User: What surface does this 68-residue minibinder cover on its target, the sulfurtransferase complex subunit TusC from Methylococcales?

Target: MKNFLFVLRHPPHEGMGIRESLDMVMTVAAFDQSVRVLFLDDGVFLLKLGQCTQNPNLKPTSPLFAALEIYDVEGLWVEQESLAERGLSLADLILPVQTIRREEMAFFLATADIVVAC

Starting binder: PSQREQLLRAEREYAASDDPDPRVEFPADDPQLRKALRMLERRLSGRGRNRAEVAERIVSLFLAIFEP

Computed backbone of the complex, before any changes:
Amino acid sequence: MKNFLFVLRHPPHEGMGIRESLDMVMTVAAFDQSVRVLFLDDGVFLLKLGQCTQNPNLKPTSPLFAALEIYDVEGLWVEQESLAERGLSLADLILPVQTIRREEMAFFLATADIVVAC
Amino acid sequence: PSQREQLLRAEREYAASDDPDPRVEFPADDPQLRKALRMLERRLSGRGRNRAEVAERIVSLFLAIFEP
């Protein structure tokens, strides 16, 4: 069993896309691997529902919500400084997440066998 | 053929196909490899603009899972 760390650092509509990234997460989890997901830089916006519209009529049916049913993922992580730099707090996020400080990042990454940039 | 060779062959066949449901034979005896090939087929069948890119990323993940 290997430890996979998926790093999501791009906002919606940039990079590979949140749906494709979460498909990769689910694939690895389906093969009994240890999986963690880290949101940093603009990737923290993937966790903030409605940030661009502030429209209460929007239902939480985004691809991110569908993928949050990933049952074997060991943890969701966010860099504290990435939130603070963007004016966000944990209360602004759609999910409970664990946080890590930027000064701890190198050690955090070193605990993974495989780091997958998304 | 090895697990690696079968995964890379599958990647090439799906990446090269314009058919949304290409018929690719996978003579795999290994249950884990068979599961992986079926998952690759399911994710790439139908339509998709990034089929080649998705296939490459998924095969890389399987290679990482199956290597000691």

Reply: The binder's second and third helices cover a largely hydrophobic patch of TusC, including helical Met24, Thr27, Val28 and Phe31 and strand residues Phe4, Phe6 and Val116. All structures and binding outcomes here are computed, not measured.

User: Would M39V+R47Y be a step backward for this binder?

Reply: No, a predicted step forward, and it becomes the running best. In helix 2, Val39 keeps methionine's contacts with target Thr27 and Phe31. Loop residue Arg47 has no steady partner, whereas Tyr47 lies against target Arg19 and Glu20 and hydrogen-bonds to Asp23. That may explain the gain, though neither change is tested alone.

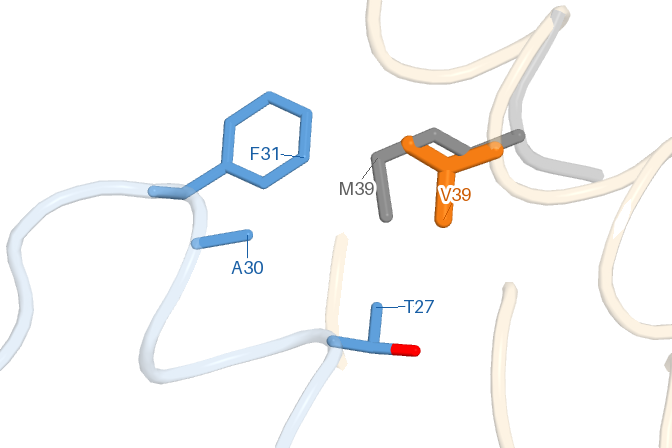
M39V beside target Thr27, Ala30 and Phe31, with the old side chain gray, the new one orange and target residues blue. Throughout, dashed lines are the polar contacts of just the one model drawn; the description keeps to bonds found in a majority of the models.

User: Is Q6T an upgrade over the running best?

Reply: Yes, a predicted upgrade, and it carries forward. Neither residue at this helix 1 position steadily touches TusC, so contacts don't explain it.

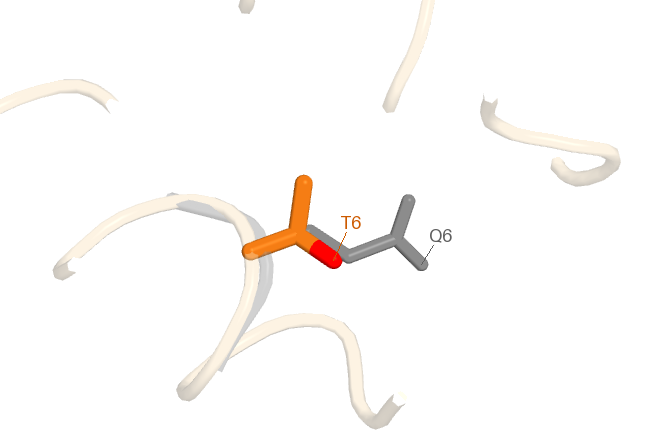
Q6T, with no target residue close enough to draw.

User: How should N50S+E53R+V54M rank against the running best?

Reply: Above it in predicted binding, so these helix 3 changes stay. Ser50 keeps a hydrogen bond to target Glu20, and Met54 keeps the packing against it. Position 53 trades contact with target Met16 for a salt bridge to Glu20. A positive charge replacing a negative one there plausibly contributes.

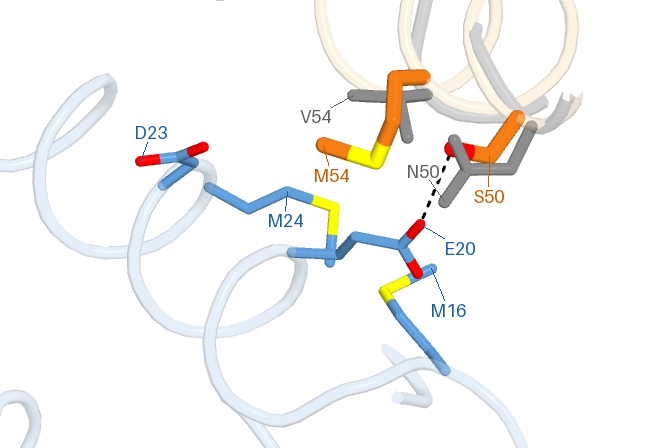
V54M and N50S near target Met16, Glu20, Asp23 and Met24.

User: Would Y47N+R57M+F66V be a step backward?

Reply: Yes, predicted binding worsens sharply, and no reliable bound arrangement emerges. In the running best, Tyr47 hydrogen-bonds to target Asp23, Arg57 to the backbone of target Ala117, and Phe66 touches target Phe31. Methionine cannot replace arginine's bond, but any of the changes could be responsible.

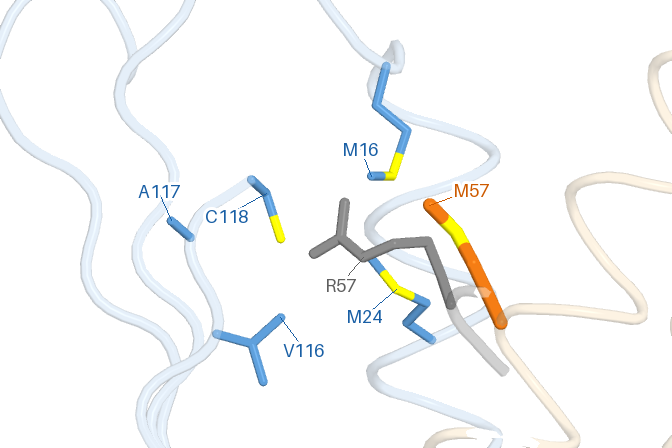
R57M among target Met16, Met24, Val116, Ala117 and Cys118.

User: Is R12E+E13A+Y47P an upgrade?

Reply: No, a predicted downgrade. Positions 12 and 13 in helix 1 stay off the interface. Pro47 gives up tyrosine's contacts with target Glu20 and Asp23, and binder Ser50 loses its bond to Glu20. Proline's rigidity and lack of a hydrogen-bond donor may suit this acidic spot poorly.

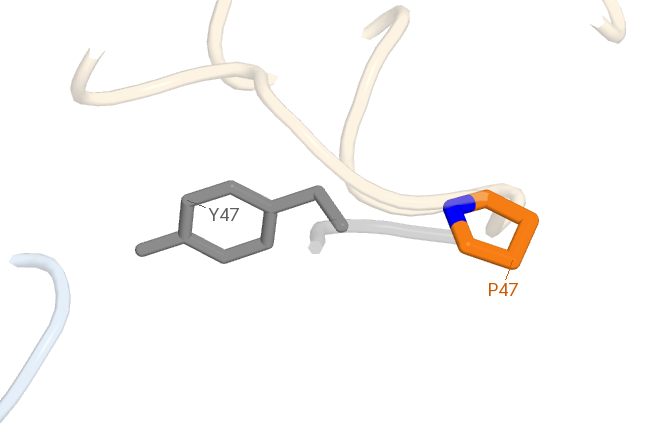
Y47P, with the old binder laid onto the new pose and no target residue close enough to draw.

User: Where should R43I+I65S+E67Q rank?

Reply: Far below the running best in predicted binding. In helix 2, Ile43 still touches target Asp23 but loses arginine's salt bridge to it and contact with Met26. Binder Ile65, in helix 3, meets target Phe4, Val28, Phe31 and Gln33 and bonds to Lys2 through its backbone; serine retains only Gln33. Binder Gln67 preserves its position's backbone bond to Lys2, so the other two changes seem likelier causes.

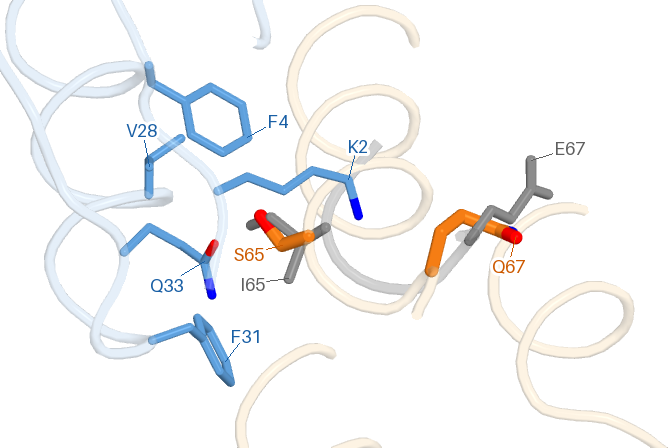
I65S and E67Q near target Lys2, Phe4, Val28, Phe31 and Gln33.

User: Would L63I set the binder back?

Reply: No, the prediction is more like standing still. This helix 3 position makes no steady target contact either way, and Leu63 stays.

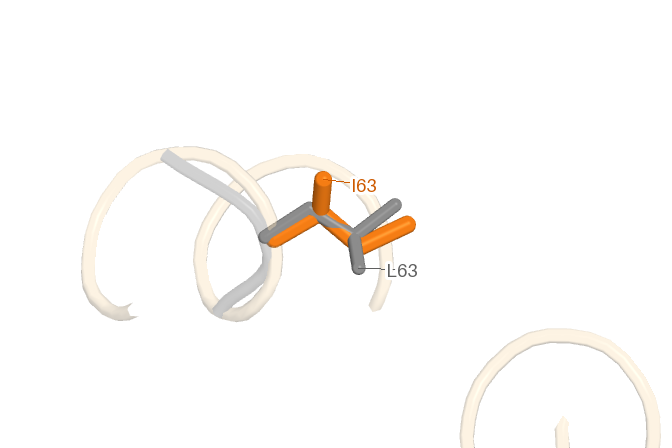
L63I, with no target residue near enough to show.

User: Is Y47G+R53E+L61I an upgrade?

Reply: No, a large predicted downgrade. Gly47 and Glu53 lose hold of target Glu20, as does binder Ser50, and the bond from position 47 to target Asp23 disappears. In helix 3, Ile61 keeps target Phe6, Met24 and Val116 but misses Phe4 and Val28, which leucine reaches. Charge repulsion and poorer hydrophobic fit could both contribute.

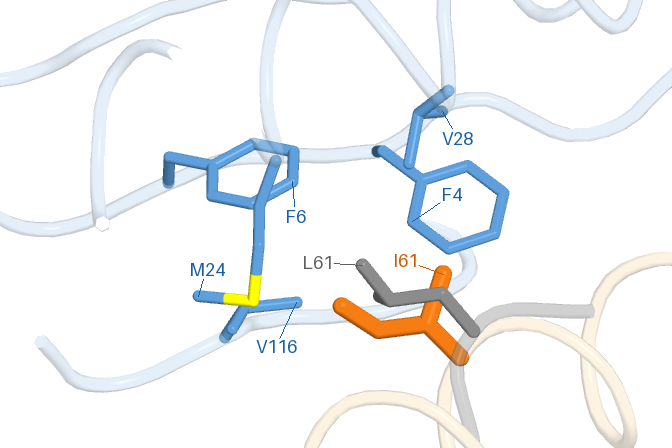
L61I among target Phe4, Phe6, Met24, Val28 and Val116.

User: How should D18G+V39I+F66L rank?

Reply: Level with the running best in predicted binding, so it isn't kept. Loop position 18 stays off the interface. Ile39 adds contact with target Thr27, which Val39 lacks at this stage, while Leu66 only grazes target Phe31, where phenylalanine packs. Small gains and losses may cancel.

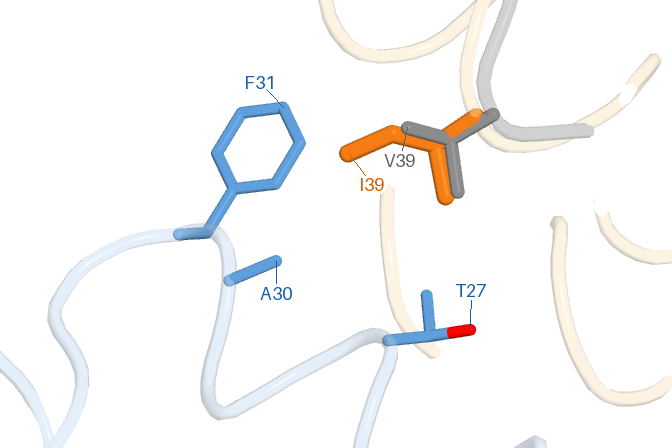
V39I beside target Thr27, Ala30 and Phe31.

User: Would F62N+A64D+I65V be a step backward?

Reply: Yes, predicted binding worsens greatly, and the variant cannot be placed reliably. In the running best, these helix 3 residues cover target Phe4, Thr27, Val28, Phe31 and Ile114. Adding polarity and charge while shortening Ile65 probably spoils the match to that greasy surface.

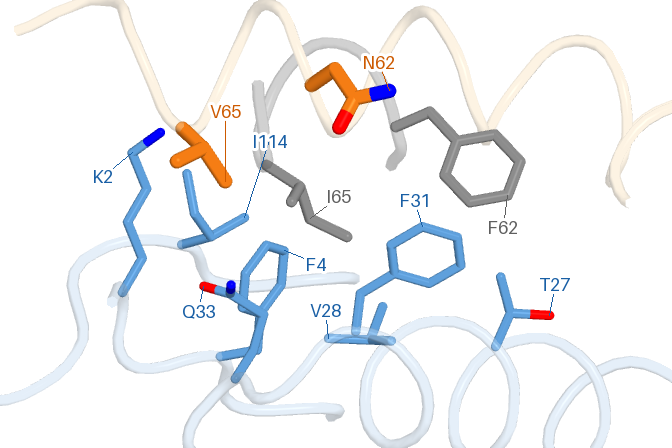
I65V and F62N, laid onto the earlier design's pose, near target Phe4, Thr27, Val28 and Phe31.

User: Is D18G alone an upgrade?

Reply: No, a predicted sideways move. Neither residue engages TusC from this loop, and Asp18 stays.

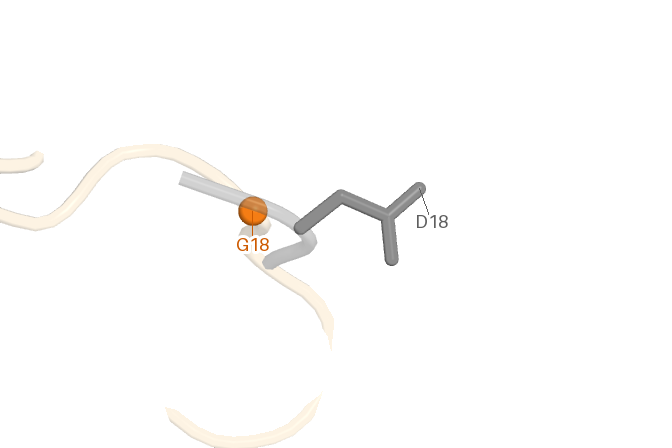
D18G, with no target residue within drawing range.

User: Where should L61Q+F62V+E67K rank?

Reply: Below the running best in predicted binding. Polar Gln61 loses target Phe4 and Val116, and the smaller Val62 merely brushes target Thr27 and Phe31. Binder Ala64 also loses its packing, while Lys67 keeps the backbone bond to target Lys2. Thinner hydrophobic contact is the likely cost.

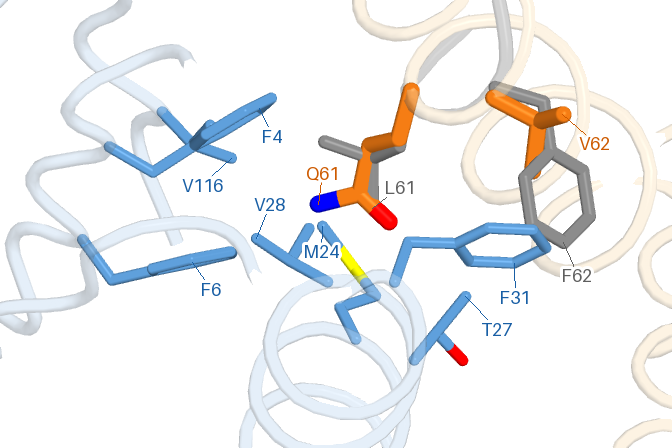
L61Q and F62V near target Phe4, Phe6, Met24, Thr27 and Phe31.

User: Would E41R be a step backward?

Reply: No, predicted binding stands still, and Glu41 stays. Neither charge at this helix 2 position finds a target partner. Binder Ala64 loses contact with target Ile114 at no evident cost.

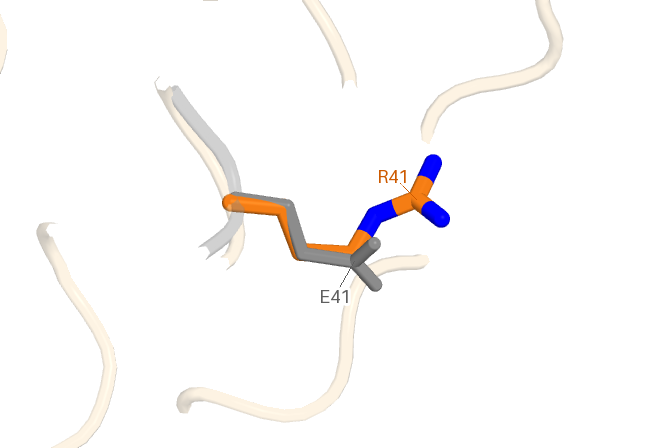
E41R, with no target residue close enough to appear.

User: Is R53Q+M54I+R57M an upgrade?

Reply: No, a steep predicted downgrade, with no trustworthy pose. In the running best, Arg53 and Met54 engage target Glu20, while Arg57 lies along target Met16 and Met24 and bonds to Ala117. Losing both arginines may remove important polar anchors. Both variants containing R57M fare badly, but neither isolates it.

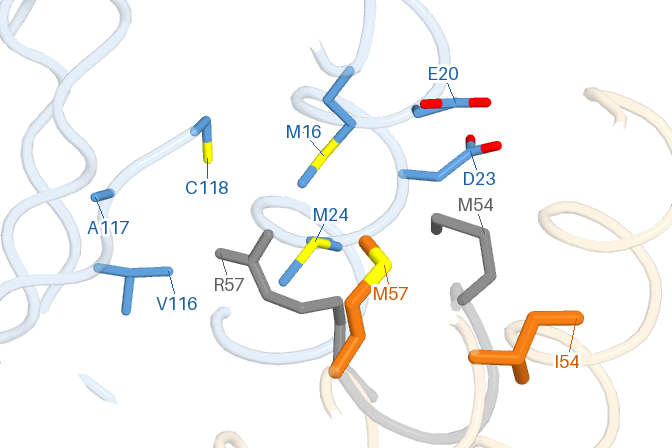
R57M and M54I near target Met16, Glu20, Met24 and Ala117.

User: How should R57Y rank?

Reply: Below the running best in predicted binding. Tyrosine still rests on target Met16 and Met24, but the bond to Ala117's backbone goes, as does binder Arg53's salt bridge to target Glu20. This single change suggests that packing alone cannot replace arginine's long, flexible hydrogen-bond donor.

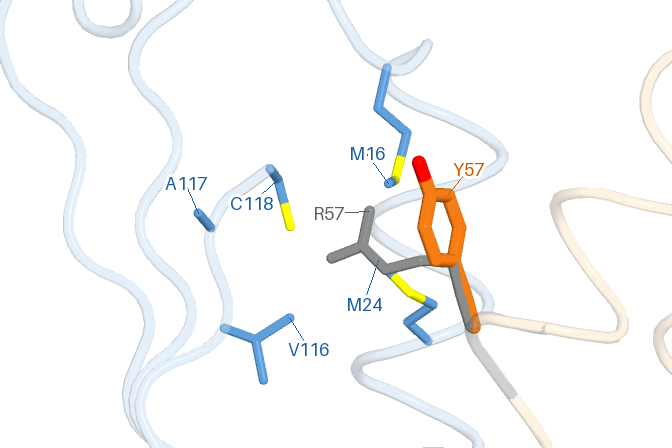
R57Y among target Met16, Met24, Val116, Ala117 and Cys118.

User: Would V24I+S45R+F62L set the binder back?

Reply: No, it's a predicted step forward and becomes the running best. The binder's loop position 24 stays off the interface. Arg45, also in a loop, gains a backbone hydrogen bond to target Arg19, and Leu62 keeps phenylalanine's contacts with target Thr27 and Phe31. Binder Val39 and Tyr47 add packing against target Thr27 and Asp23, respectively. The binder may seat better overall, though no single change can take the credit.

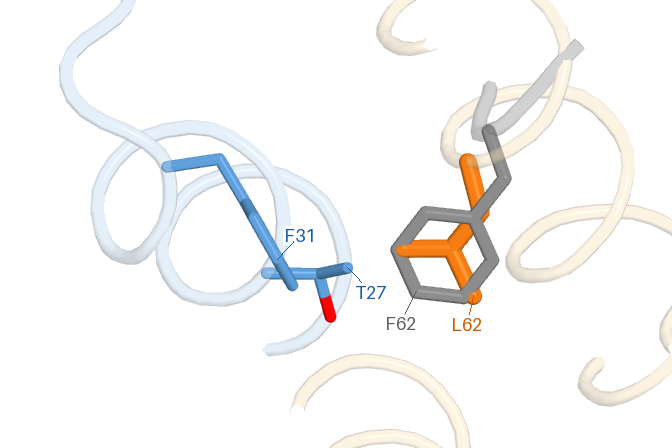
F62L beside target Thr27 and Phe31.

User: Is S50H+L61F+I65L an upgrade?

Reply: No, a large predicted downgrade. His50 loses serine's bond to target Glu20. Phe61 leaves target Phe6, Met24 and Val116 for Thr27, Phe31 and Gln33, while Leu65 retains only Phe31. Binder Arg57 and Ala64 lose their hydrogen bonds too, suggesting that the altered shapes displace helix 3.

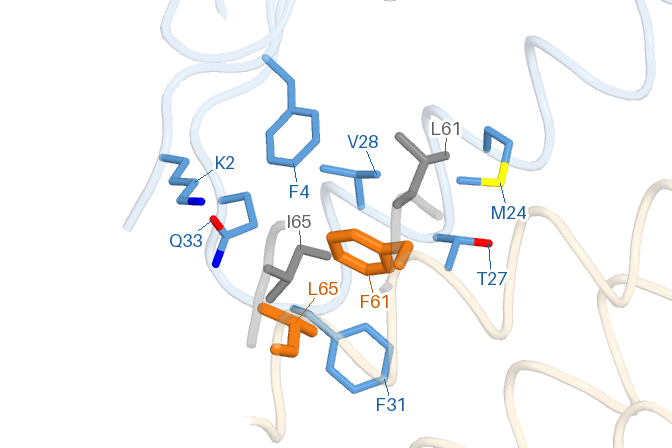
L61F and I65L near target Phe4, Met24, Val28, Phe31 and Gln33.

User: Which design is best overall?

Reply: The one carrying Q6T+V24I+M39V+S45R+R47Y+N50S+E53R+V54M+F62L. It is predicted to bind far better than the start, with a confidently modelled interface.

Final binder: PSQRETLLRAEREYAASDDPDPRIEFPADDPQLRKALRVLERRLRGYGRSRARMAERIVSLLLAIFEP

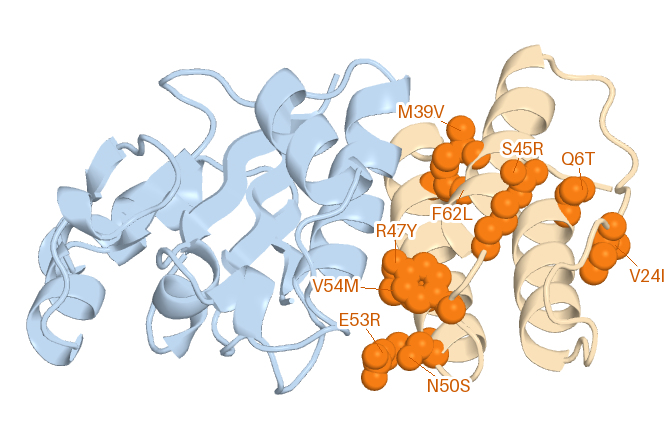
The final complex, with TusC pale blue, the binder pale orange and side chains that differ from the start as orange spheres.

User: What does this target want from a binder?

Reply: The predictions favor closely fitting hydrophobic side chains on helix 3: Leu61 against target Phe4, Phe6, Met24, Val28 and Val116, and Ile65 against target Phe4, Val28 and Phe31. Binder Val39, Phe66 and leucine or phenylalanine at 62 complete the cover of Phe31.

Around target Glu20 and Asp23, they favor positive charges and hydrogen-bond donors, supplied by binder Arg43, Tyr47, Ser50 and Arg53. They also favor Arg57 for reaching the target backbone at Ala117, while the binder's own backbone holds target Lys2.

They argue against replacing Arg57, stripping the donor from 47, putting an acid at 53, or placing polar residues in the hydrophobic patch. Even hydrophobic swaps at 61 and 65 appear only in much poorer variants. Apart from R57Y, these warnings rest on combined changes, so each position's share is uncertain.